Scientist: A helical arginine stands out on our target, the HTH-type transcriptional regulator MhqR, because the starting antibody Fv touches both its side chain and its backbone.

The target sequence is: MSRRLLIENYITLLPMLYRTFFRDFPNCGVTRLQMKLLYYLKVEGGKPMNYYAKKIMVSKPNMSVLAEKMINEGFVKKESLERDRRVSTLKLTEKGEDFLSEEMNKFTNHLLDKLSIFTDEEVERLNEMIEEIKGMFSRVVDNN

The starting Fv is: VH: QITLKESGPTLVKPTQTLTLTCTVSGFSLTSYDVHWIRQPPGKALEWLGVIFVIAFKDYNAAFMSRLTITKDNSKNQVVLTMNNMDPVDTATYYCARLPDGSDDSPYWGQGTLVTVSS VL: DIQMTQSPSSLSASVGDRVTITCKASQDFMSSYAWYQQKPGKAPKLLIYDLIFRATGVPDRFSGSGYGTDFTFTISSLQPEDIATYFCQQQFMFEVTFGQGTKLEIK

The two are predicted to dock like this:
């Protein structure tokens, strides 16, 4: 019976977290797919366009459409590789870097506000529980 | 070859419970989420809810007190249950796969008109 | 409450005209956006997904664009078969919201 209770808790927890933390979230201004691209450019910038197309699972033609939009919006720039000038790589602009920094701050501040109802002791307990859950689920990933 | 088909009663009396079944073919319910959407005659589409691959459910807040979505993966069926039907619930009901970024081919059922009247 | 405010509610144009329909989202956080065509008695047909991508088999005259919470759907040269109602859709996390629709008629 405890396995059935675990499944019930899992099924109910995710919608509850969504409604608790993401209701009233400040406007972002870019789509989910656009944010994925900006993230990979932040952490792995300077790669060929096809590299990012694979990372975000977008066709080569659609990747070109997305990249052109993000370049026109001023978030992304193309650069040529010095060794092979026919190869275009993508990189964040200063505007793109600033945008991500601002969105991270907005996200963090929103969460801090939502968590303000908890005492410091409750926050520490939540941290401990989350770390334990992460540890246990990493074993599921590793064994498959 | 991917299809979704809604079935169930087409006429329901006020206060009764509506049960609609979406039968899917050409894909597995273990791989794709299924949505329920309705459209009152001449009006906009209304999203009712979704059942995820892992059987999570999320409902439109306006309907969540009287709406239940369930599924049976082995029967390829997704079931909508809506309690306490009212004439304003008269609509065409659809089940659908919606785009999720990795799949650019949505599939909608043809819809079933449910009339709620005395 | 998430809303997609679509305008205009109805539109009349001549064959060959450029047609523009807009939607405004009341809230946006890493959302995705789509545009659908619906003819009477039929299920909606996807035209545009993820804001800017044309669905398979959709003619080049259909396009989508947008920035922030403001989104535009364009038919570059209206054809007789384009008579339909057009809807925008937002997916915000797990929730889906549709615009009220724009009824497009030929003059």
């Amino acid at each position: 019976m405890s396995r059935r209770l675990l499944i019930e808790n899992y099924i109910t927890l995710l919608p509850m977290l969504y409604r608790t933390f993401f209701r009233d979230f400040p406007n972002c201004g870019v789509t989910r797919l656009q944010m994925k691209l900006l993230y990979y450019l932040k952490v792995e910038g300077g790669k060929p366009m096809n590299y990012y197309a694979k990372k975000i699972m977008v066709s080569k033609p659609n990747m070109s459409v997305l990249a052109e939009k993000m370049i026109n919006e001023g978030f992304v720039k193309k650069e040529s590789l010095e060794r092979d000038r026919r190869v275009s790589t993508l990189k964040l602009t200063e505007k793109g870097e600033d945008f991500l920094s601002e969105e991270m701050n907005k996200f963090t501040n929103h969460l801090l506000d939502k968590l303000s109802i908890f005492t410091d002791e409750e926050v520490e307990r939540l941290n401990e529980m989350i770390e334990e859950i992460k540890g246990m689920f990493s074993r599921v990933v590793d064994n498959n | 070859q991917i299809t979704l088909k809604e079935s169930g009663p087409t006429l329901v009396k006020p206060t009764q419970t509506l049960t609609l079944t979406c039968t899917v073919s050409g894909f597995s319910l273990t791989s794709y989420d299924v949505h329920w959407i309705r459209q009152p005659p001449g009006k906009a589409l209304e999203w009712l809810g979704v059942i995820f691959v892992i059987a999570f459910k999320d409902y439109n807040a306006a309907f969540m007190s009287r709406l239940t979505i369930t599924k049976d993966n082995s029967k390829n069926q997704v079931v909508l249950t809506m309690n306490n039907m009212d004439p304003v619930d008269t609509a065409t009901y659809y089940c659908a796969r919606l785009p999720d970024g990795s799949d650019d081919s949505p599939y909608w059922g043809q819809g079933t008109l449910v009339t709620v009247s005395s | 409450d998430i809303q997609m405010t679509q305008s205009p509610s109805s539109l009349s144009a001549s064959v060959g005209d450029r047609v523009t329909i807009t939607c405004k989202a009341s809230q946006d956080f890493m959302s995705s956006y789509a545009w659908y065509q619906q003819k009477p008695g039929k299920a909606p047909k996807l035209l545009i997904y993820d804001l800017i991508f044309r669905a398979t088999g959709v003619p080049d005259r259909f396009s989508g664009s947008g920035y922030g919470t403001d989104f535009t759907f364009t038919i570059s040269s209206l054809q007789p078969e384009d008579i339909a109602t057009y809807f925008c859709q937002q997916q915000f996390m797990f929730e889906v919201t549709f615009g009220q629709g724009t009824k497009l008629e030929i003059k």

Colleague: That is target R32. I label antibody residues HC or LC, for heavy or light chain, and unlabelled residues belong to the target. Numbering runs sequentially along each chain. Every structure here, and every gain, loss or tie, is a computational estimate rather than a measurement. Each variant is compared with the template, the best design so far.

Scientist: What's the binding verdict on G to S at HC position 101, together with P to A at HC position 106?

Colleague: Favorable: predicted binding is stronger, and this becomes the template. Both positions lie in CDR-H3, and neither starts with a steady target contact. HC S101 now rests against L33, while HC A106 still has no steady partner. Since the mutations come together, neither can take sole credit.

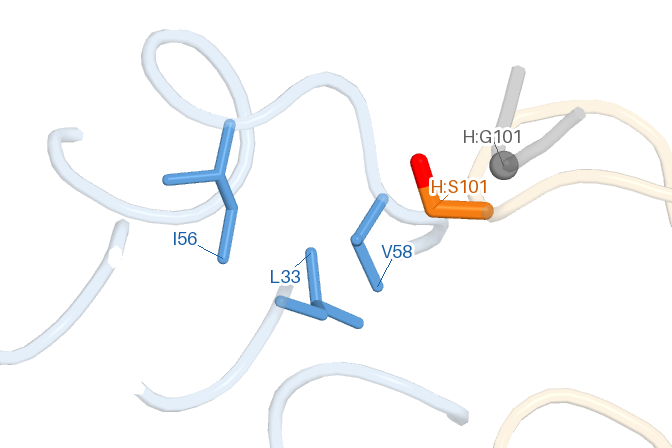
G to S at HC position 101, with the old residue gray, the new one orange, and target L33, I56 and V58 blue. Each close-up shows one of several predicted models, with close polar atoms joined by dashes; a bond that most other predictions lack is treated as absent in the text.

Scientist: Does S to K at LC position 32 retain, exceed or fall short of the template's binding?

Colleague: It falls far short in the prediction. LC S32, in CDR-L1, hydrogen-bonds to target R32. With lysine, no reliable bound structure emerges. A long, positive side chain beside an arginine plausibly brings both crowding and repulsion.

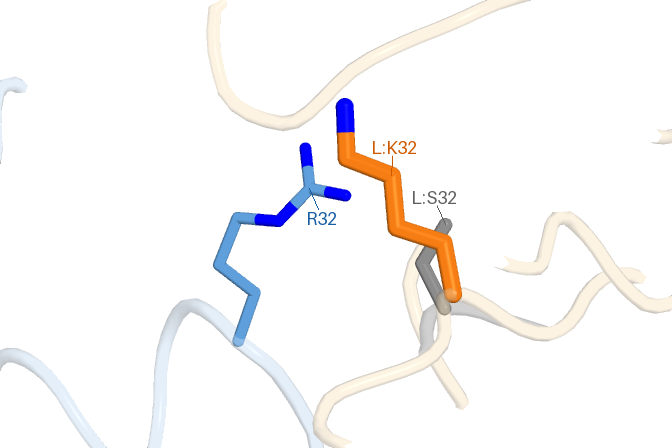
S to K at LC position 32, with target R32.

Scientist: Suppose the template acquires S to Q at LC position 31 and F to M at LC position 53. Which way does binding move?

Colleague: Sharply downward, by prediction. LC S31 in CDR-L1 shares a backbone hydrogen bond with R32, and LC F53 in CDR-L2 lies against L33, N62, V65 and L66. The variant cannot be placed with confidence. Losing a ring suited to that largely hydrophobic patch may hurt, but so may enlarging the serine.

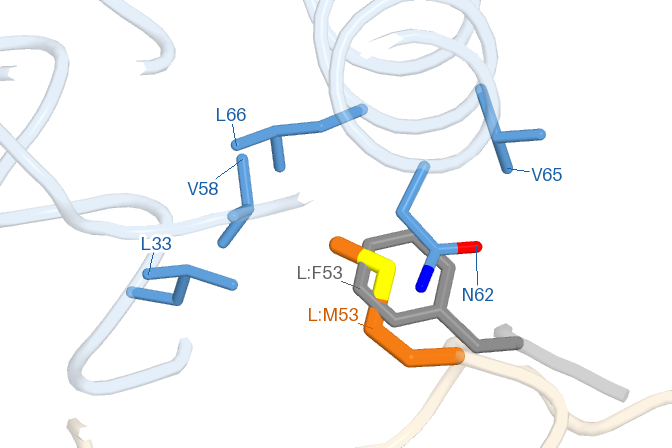
F to M at LC position 53, with target L33, V58, N62, V65 and L66.

Scientist: What's the verdict on F to L at LC position 92?

Colleague: Favorable: modelled binding strengthens, and the leucine is carried forward. This CDR-L3 residue trades packing against R23 for a backbone hydrogen bond to R32. LC I2 takes up contact with R23, although LC Q27 loses its bond to the F25 backbone. The smaller side chain may let the loops settle differently.

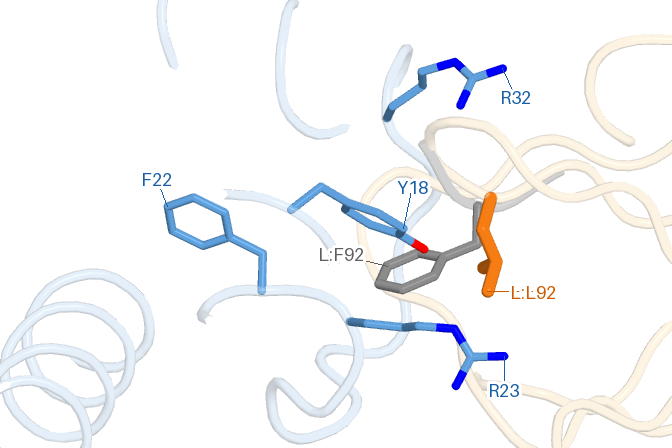
F to L at LC position 92, with target Y18, F22, R23 and R32.

Scientist: Does S to D at HC position 101 match, beat or trail this new template?

Colleague: It trails in predicted binding, so serine stays. Aspartate forms a salt bridge with K36 but gives up the L33 contact, and the LC L92 backbone bond moves from R32 to Y18. Perhaps the new charge pair doesn't repay the cost of placing a carboxylate near hydrophobic surface.

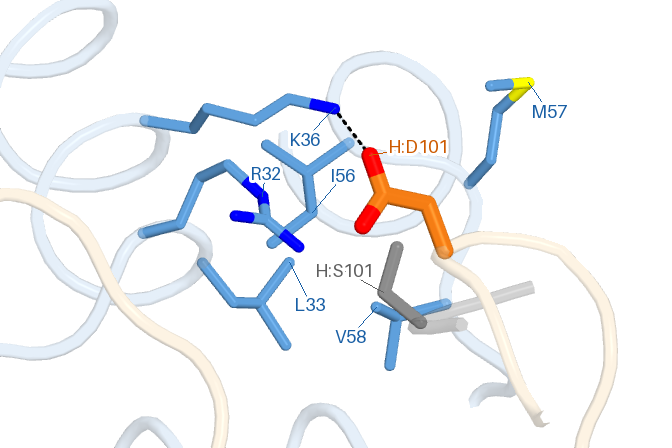
S to D at HC position 101, with target residues including R32, L33 and K36.

Scientist: Where would binding go with E to Y at LC position 95?

Colleague: Downward, the prediction says. LC E95 in CDR-L3 hydrogen-bonds to Y18 and lies against R23, forming a salt bridge with it. Tyrosine only grazes those two residues. A neutral ring cannot replace the charge pairing, which probably explains the loss.

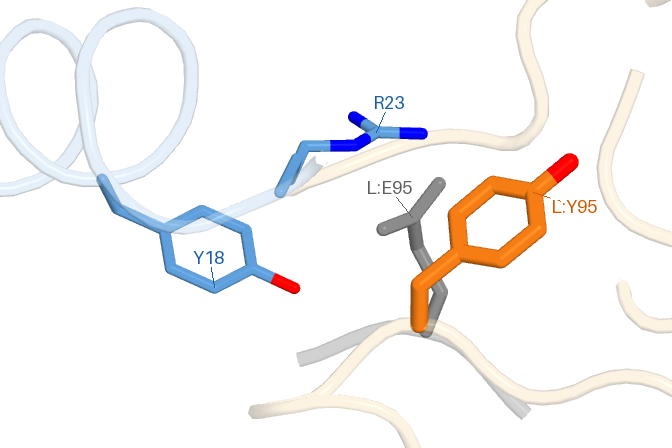
E to Y at LC position 95, with target Y18 and R23.

Scientist: And the verdict on M to L at LC position 30?

Colleague: Indifferent: no real change is predicted, and the template keeps methionine. Either residue at this CDR-L1 position leans on R32 and hydrogen-bonds to it through the backbone. A similarly sized nonpolar side chain apparently does the same job.

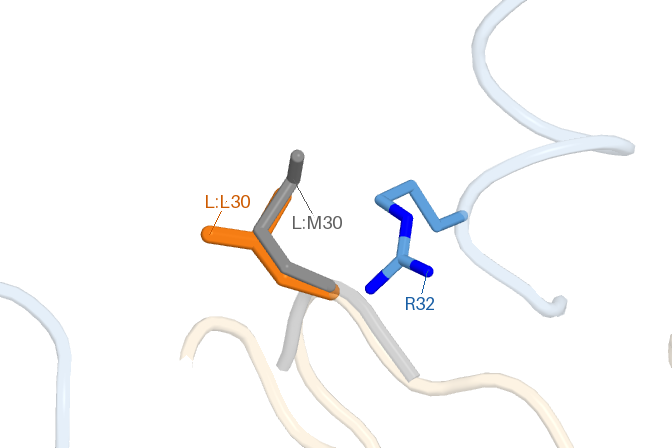
M to L at LC position 30, with target R32.

Scientist: Does S to H at LC position 31 retain the template's binding, exceed it or fall short?

Colleague: Computed binding falls far short. The backbone bond to R32 survives, but neighboring LC S32 loses its own hydrogen bond to that arginine, and LC I2 leaves R23. The bulkier ring may disturb the loop's fit, though these shifts only partly explain so large a drop.

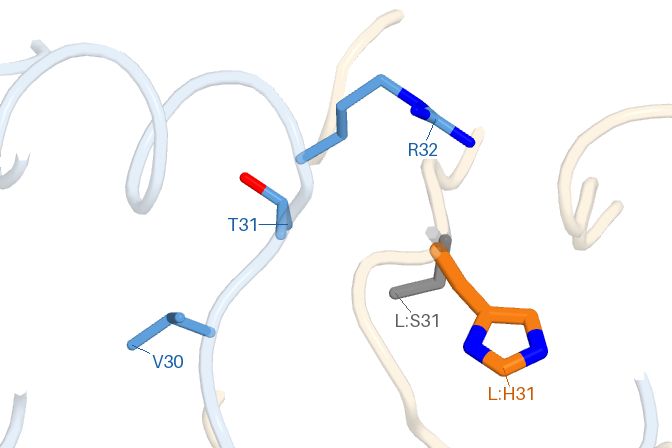
S to H at LC position 31, with target V30, T31 and R32.

Scientist: If the template takes F to G at LC position 53 and E to M at LC position 95, which way does binding move?

Colleague: Steeply downward in the prediction, with no dependable binding arrangement. Glycine removes the ring that covers the patch around L33 and V65, while methionine removes the charge that pairs with R23. Both losses could contribute, and their shares can't be separated here.

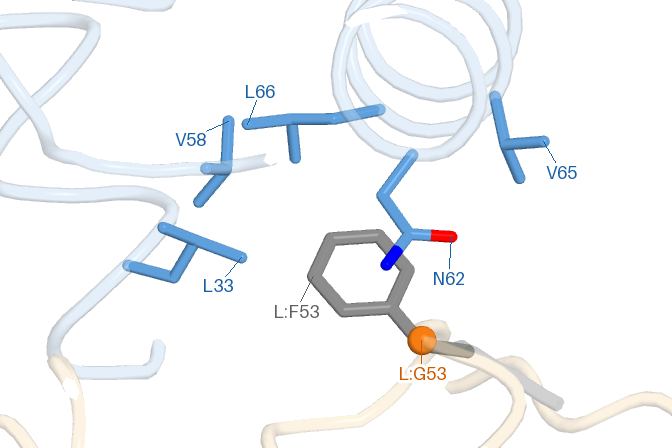
F to G at LC position 53, with target L33, V58, N62, V65 and L66.

Scientist: What's the verdict on S to Y at LC position 31 plus Q to S at LC position 91?

Colleague: Unfavorable: much weaker binding is expected. In the template, LC S31 bonds to the R32 backbone, while LC Q91 in CDR-L3 only brushes that arginine. The variant's placement is uncertain. Bulk at LC position 31 is a reasonable suspect, given the histidine and glutamine variants, but the second mutation may matter too.

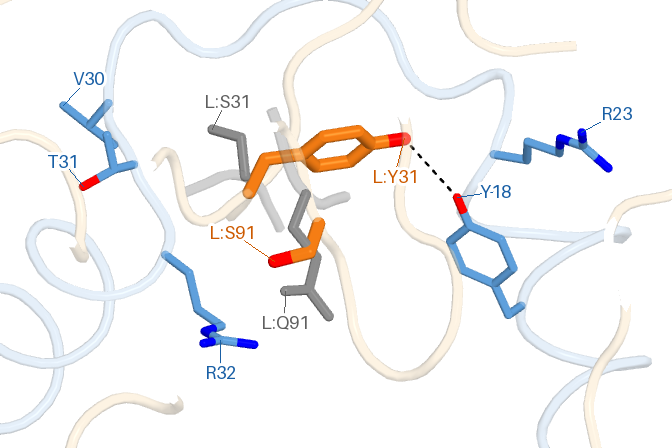
S to Y at LC position 31 and Q to S at LC position 91, with target Y18, R23, V30, T31 and R32.

Scientist: Does F to L at LC position 29 equal, surpass or fall below the template?

Colleague: Its predicted binding falls below. LC F29 in CDR-L1 nestles among three target aromatics, Y18, F22 and F25, whereas leucine touches D24 instead. That cluster seems to prefer a broad, flat ring to a smaller, branched side chain.

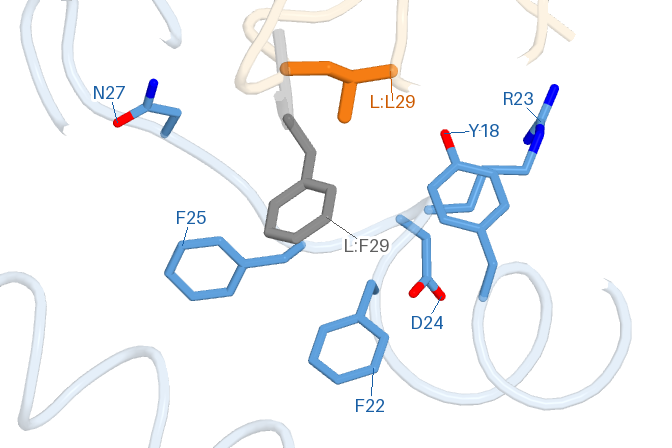
F to L at LC position 29, with target residues including Y18, F22, D24 and F25.

Scientist: Imagine F to Y at LC position 94. Where does binding head?

Colleague: Upward, by prediction, and the tyrosine joins the template. This CDR-L3 ring keeps Y18 and lets go of P15. Elsewhere, backbone hydrogen bonds form from HC Y59 to R19 and from LC M93 to R32, while that of LC L92 switches from R32 to Y18. The added hydroxyl shows no bond of its own to the target, so the benefit may be indirect.

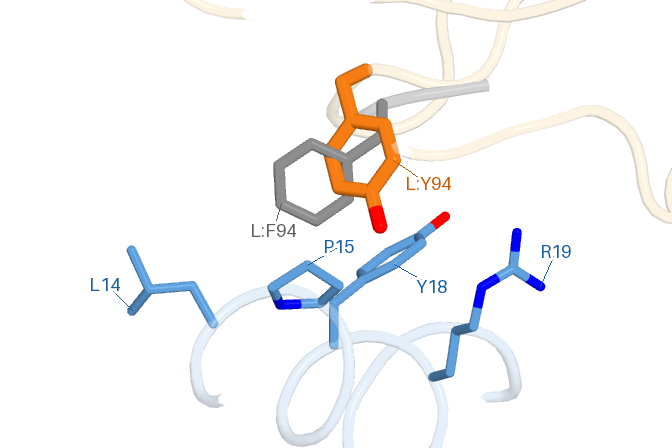
F to Y at LC position 94, with target L14, P15, Y18 and R19.

Scientist: What's the binding verdict on M to E at LC position 30?

Colleague: Unfavorable: predicted binding is far weaker. LC M30 lies along R32 and bonds to it through the backbone, but glutamate yields no trustworthy complex. An acid beside arginine sounds attractive, yet since leucine is tolerated, I infer that this position needs nonpolar packing.

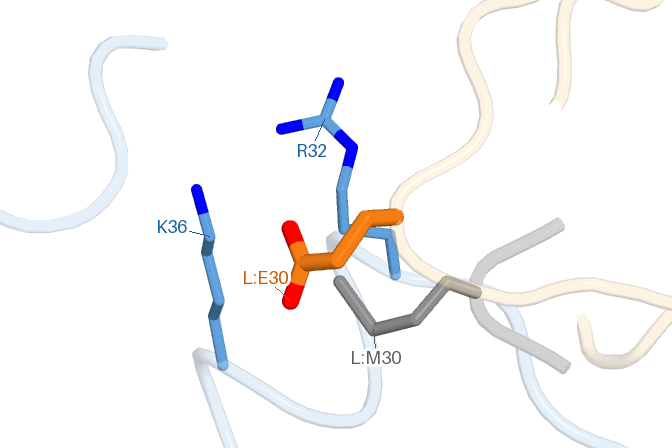
M to E at LC position 30, with target R32 and K36.

Scientist: Does Y to W at LC position 94 retain, exceed or fall short of the template's binding?

Colleague: It retains about the same predicted binding, so tyrosine stays. Tryptophan keeps Y18 and reaches P15, and LC F29 gains contact with Y18, without a clear benefit. Tyrosine and tryptophan both carry a polar group that phenylalanine lacks, but the contacts don't establish whether that matters.

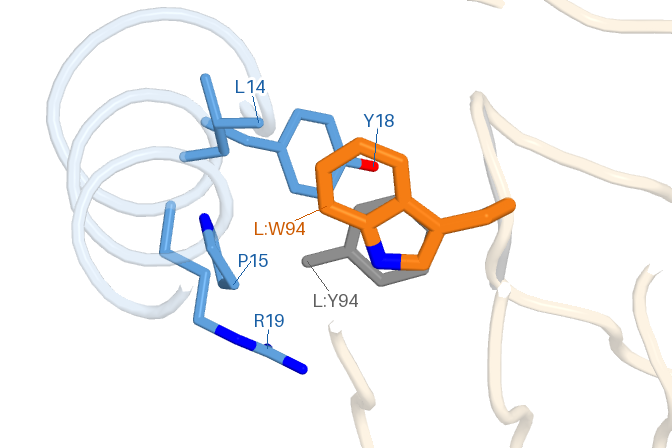
Y to W at LC position 94, with target L14, P15, Y18 and R19.

Scientist: Which design comes out best overall?

Colleague: The one carrying HC S101, HC A106, LC L92 and LC Y94. It is predicted to bind far better than the start, and its interface is modelled with confidence.

Its sequence is: VH: QITLKESGPTLVKPTQTLTLTCTVSGFSLTSYDVHWIRQPPGKALEWLGVIFVIAFKDYNAAFMSRLTITKDNSKNQVVLTMNNMDPVDTATYYCARLPDSSDDSAYWGQGTLVTVSS VL: DIQMTQSPSSLSASVGDRVTITCKASQDFMSSYAWYQQKPGKAPKLLIYDLIFRATGVPDRFSGSGYGTDFTFTISSLQPEDIATYFCQQQLMYEVTFGQGTKLEIK

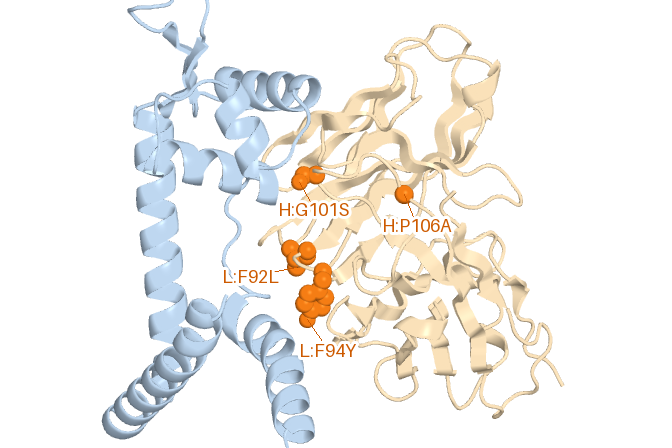
The whole final complex, with the target pale blue, the antibody pale orange, and side chains that differ from the start as orange spheres.

Scientist: So what does this target want from a binder?

Colleague: The predictions favor an interface carried mostly by the light chain, with backbone hydrogen bonds holding target R32. Around that arginine, they favor nonpolar methionine or leucine at LC position 30 and small serines at LC positions 31 and 32. They also favor aromatic rings: LC F29 against F22 and F25, LC F53 over the L33, V65 and L66 patch, and tyrosine or tryptophan at LC position 94 beside Y18. The case for LC F53 rests on its contacts and on double mutations only.

LC E95 supplies the negative charge for R19 and R23, and leucine is preferred to phenylalanine at LC position 92. HC S101, touching L33, is favored together with HC A106. The predictions argue against bulk at LC position 31, lysine at LC position 32, and acids at LC position 30 or HC position 101, even with a positive target residue close by.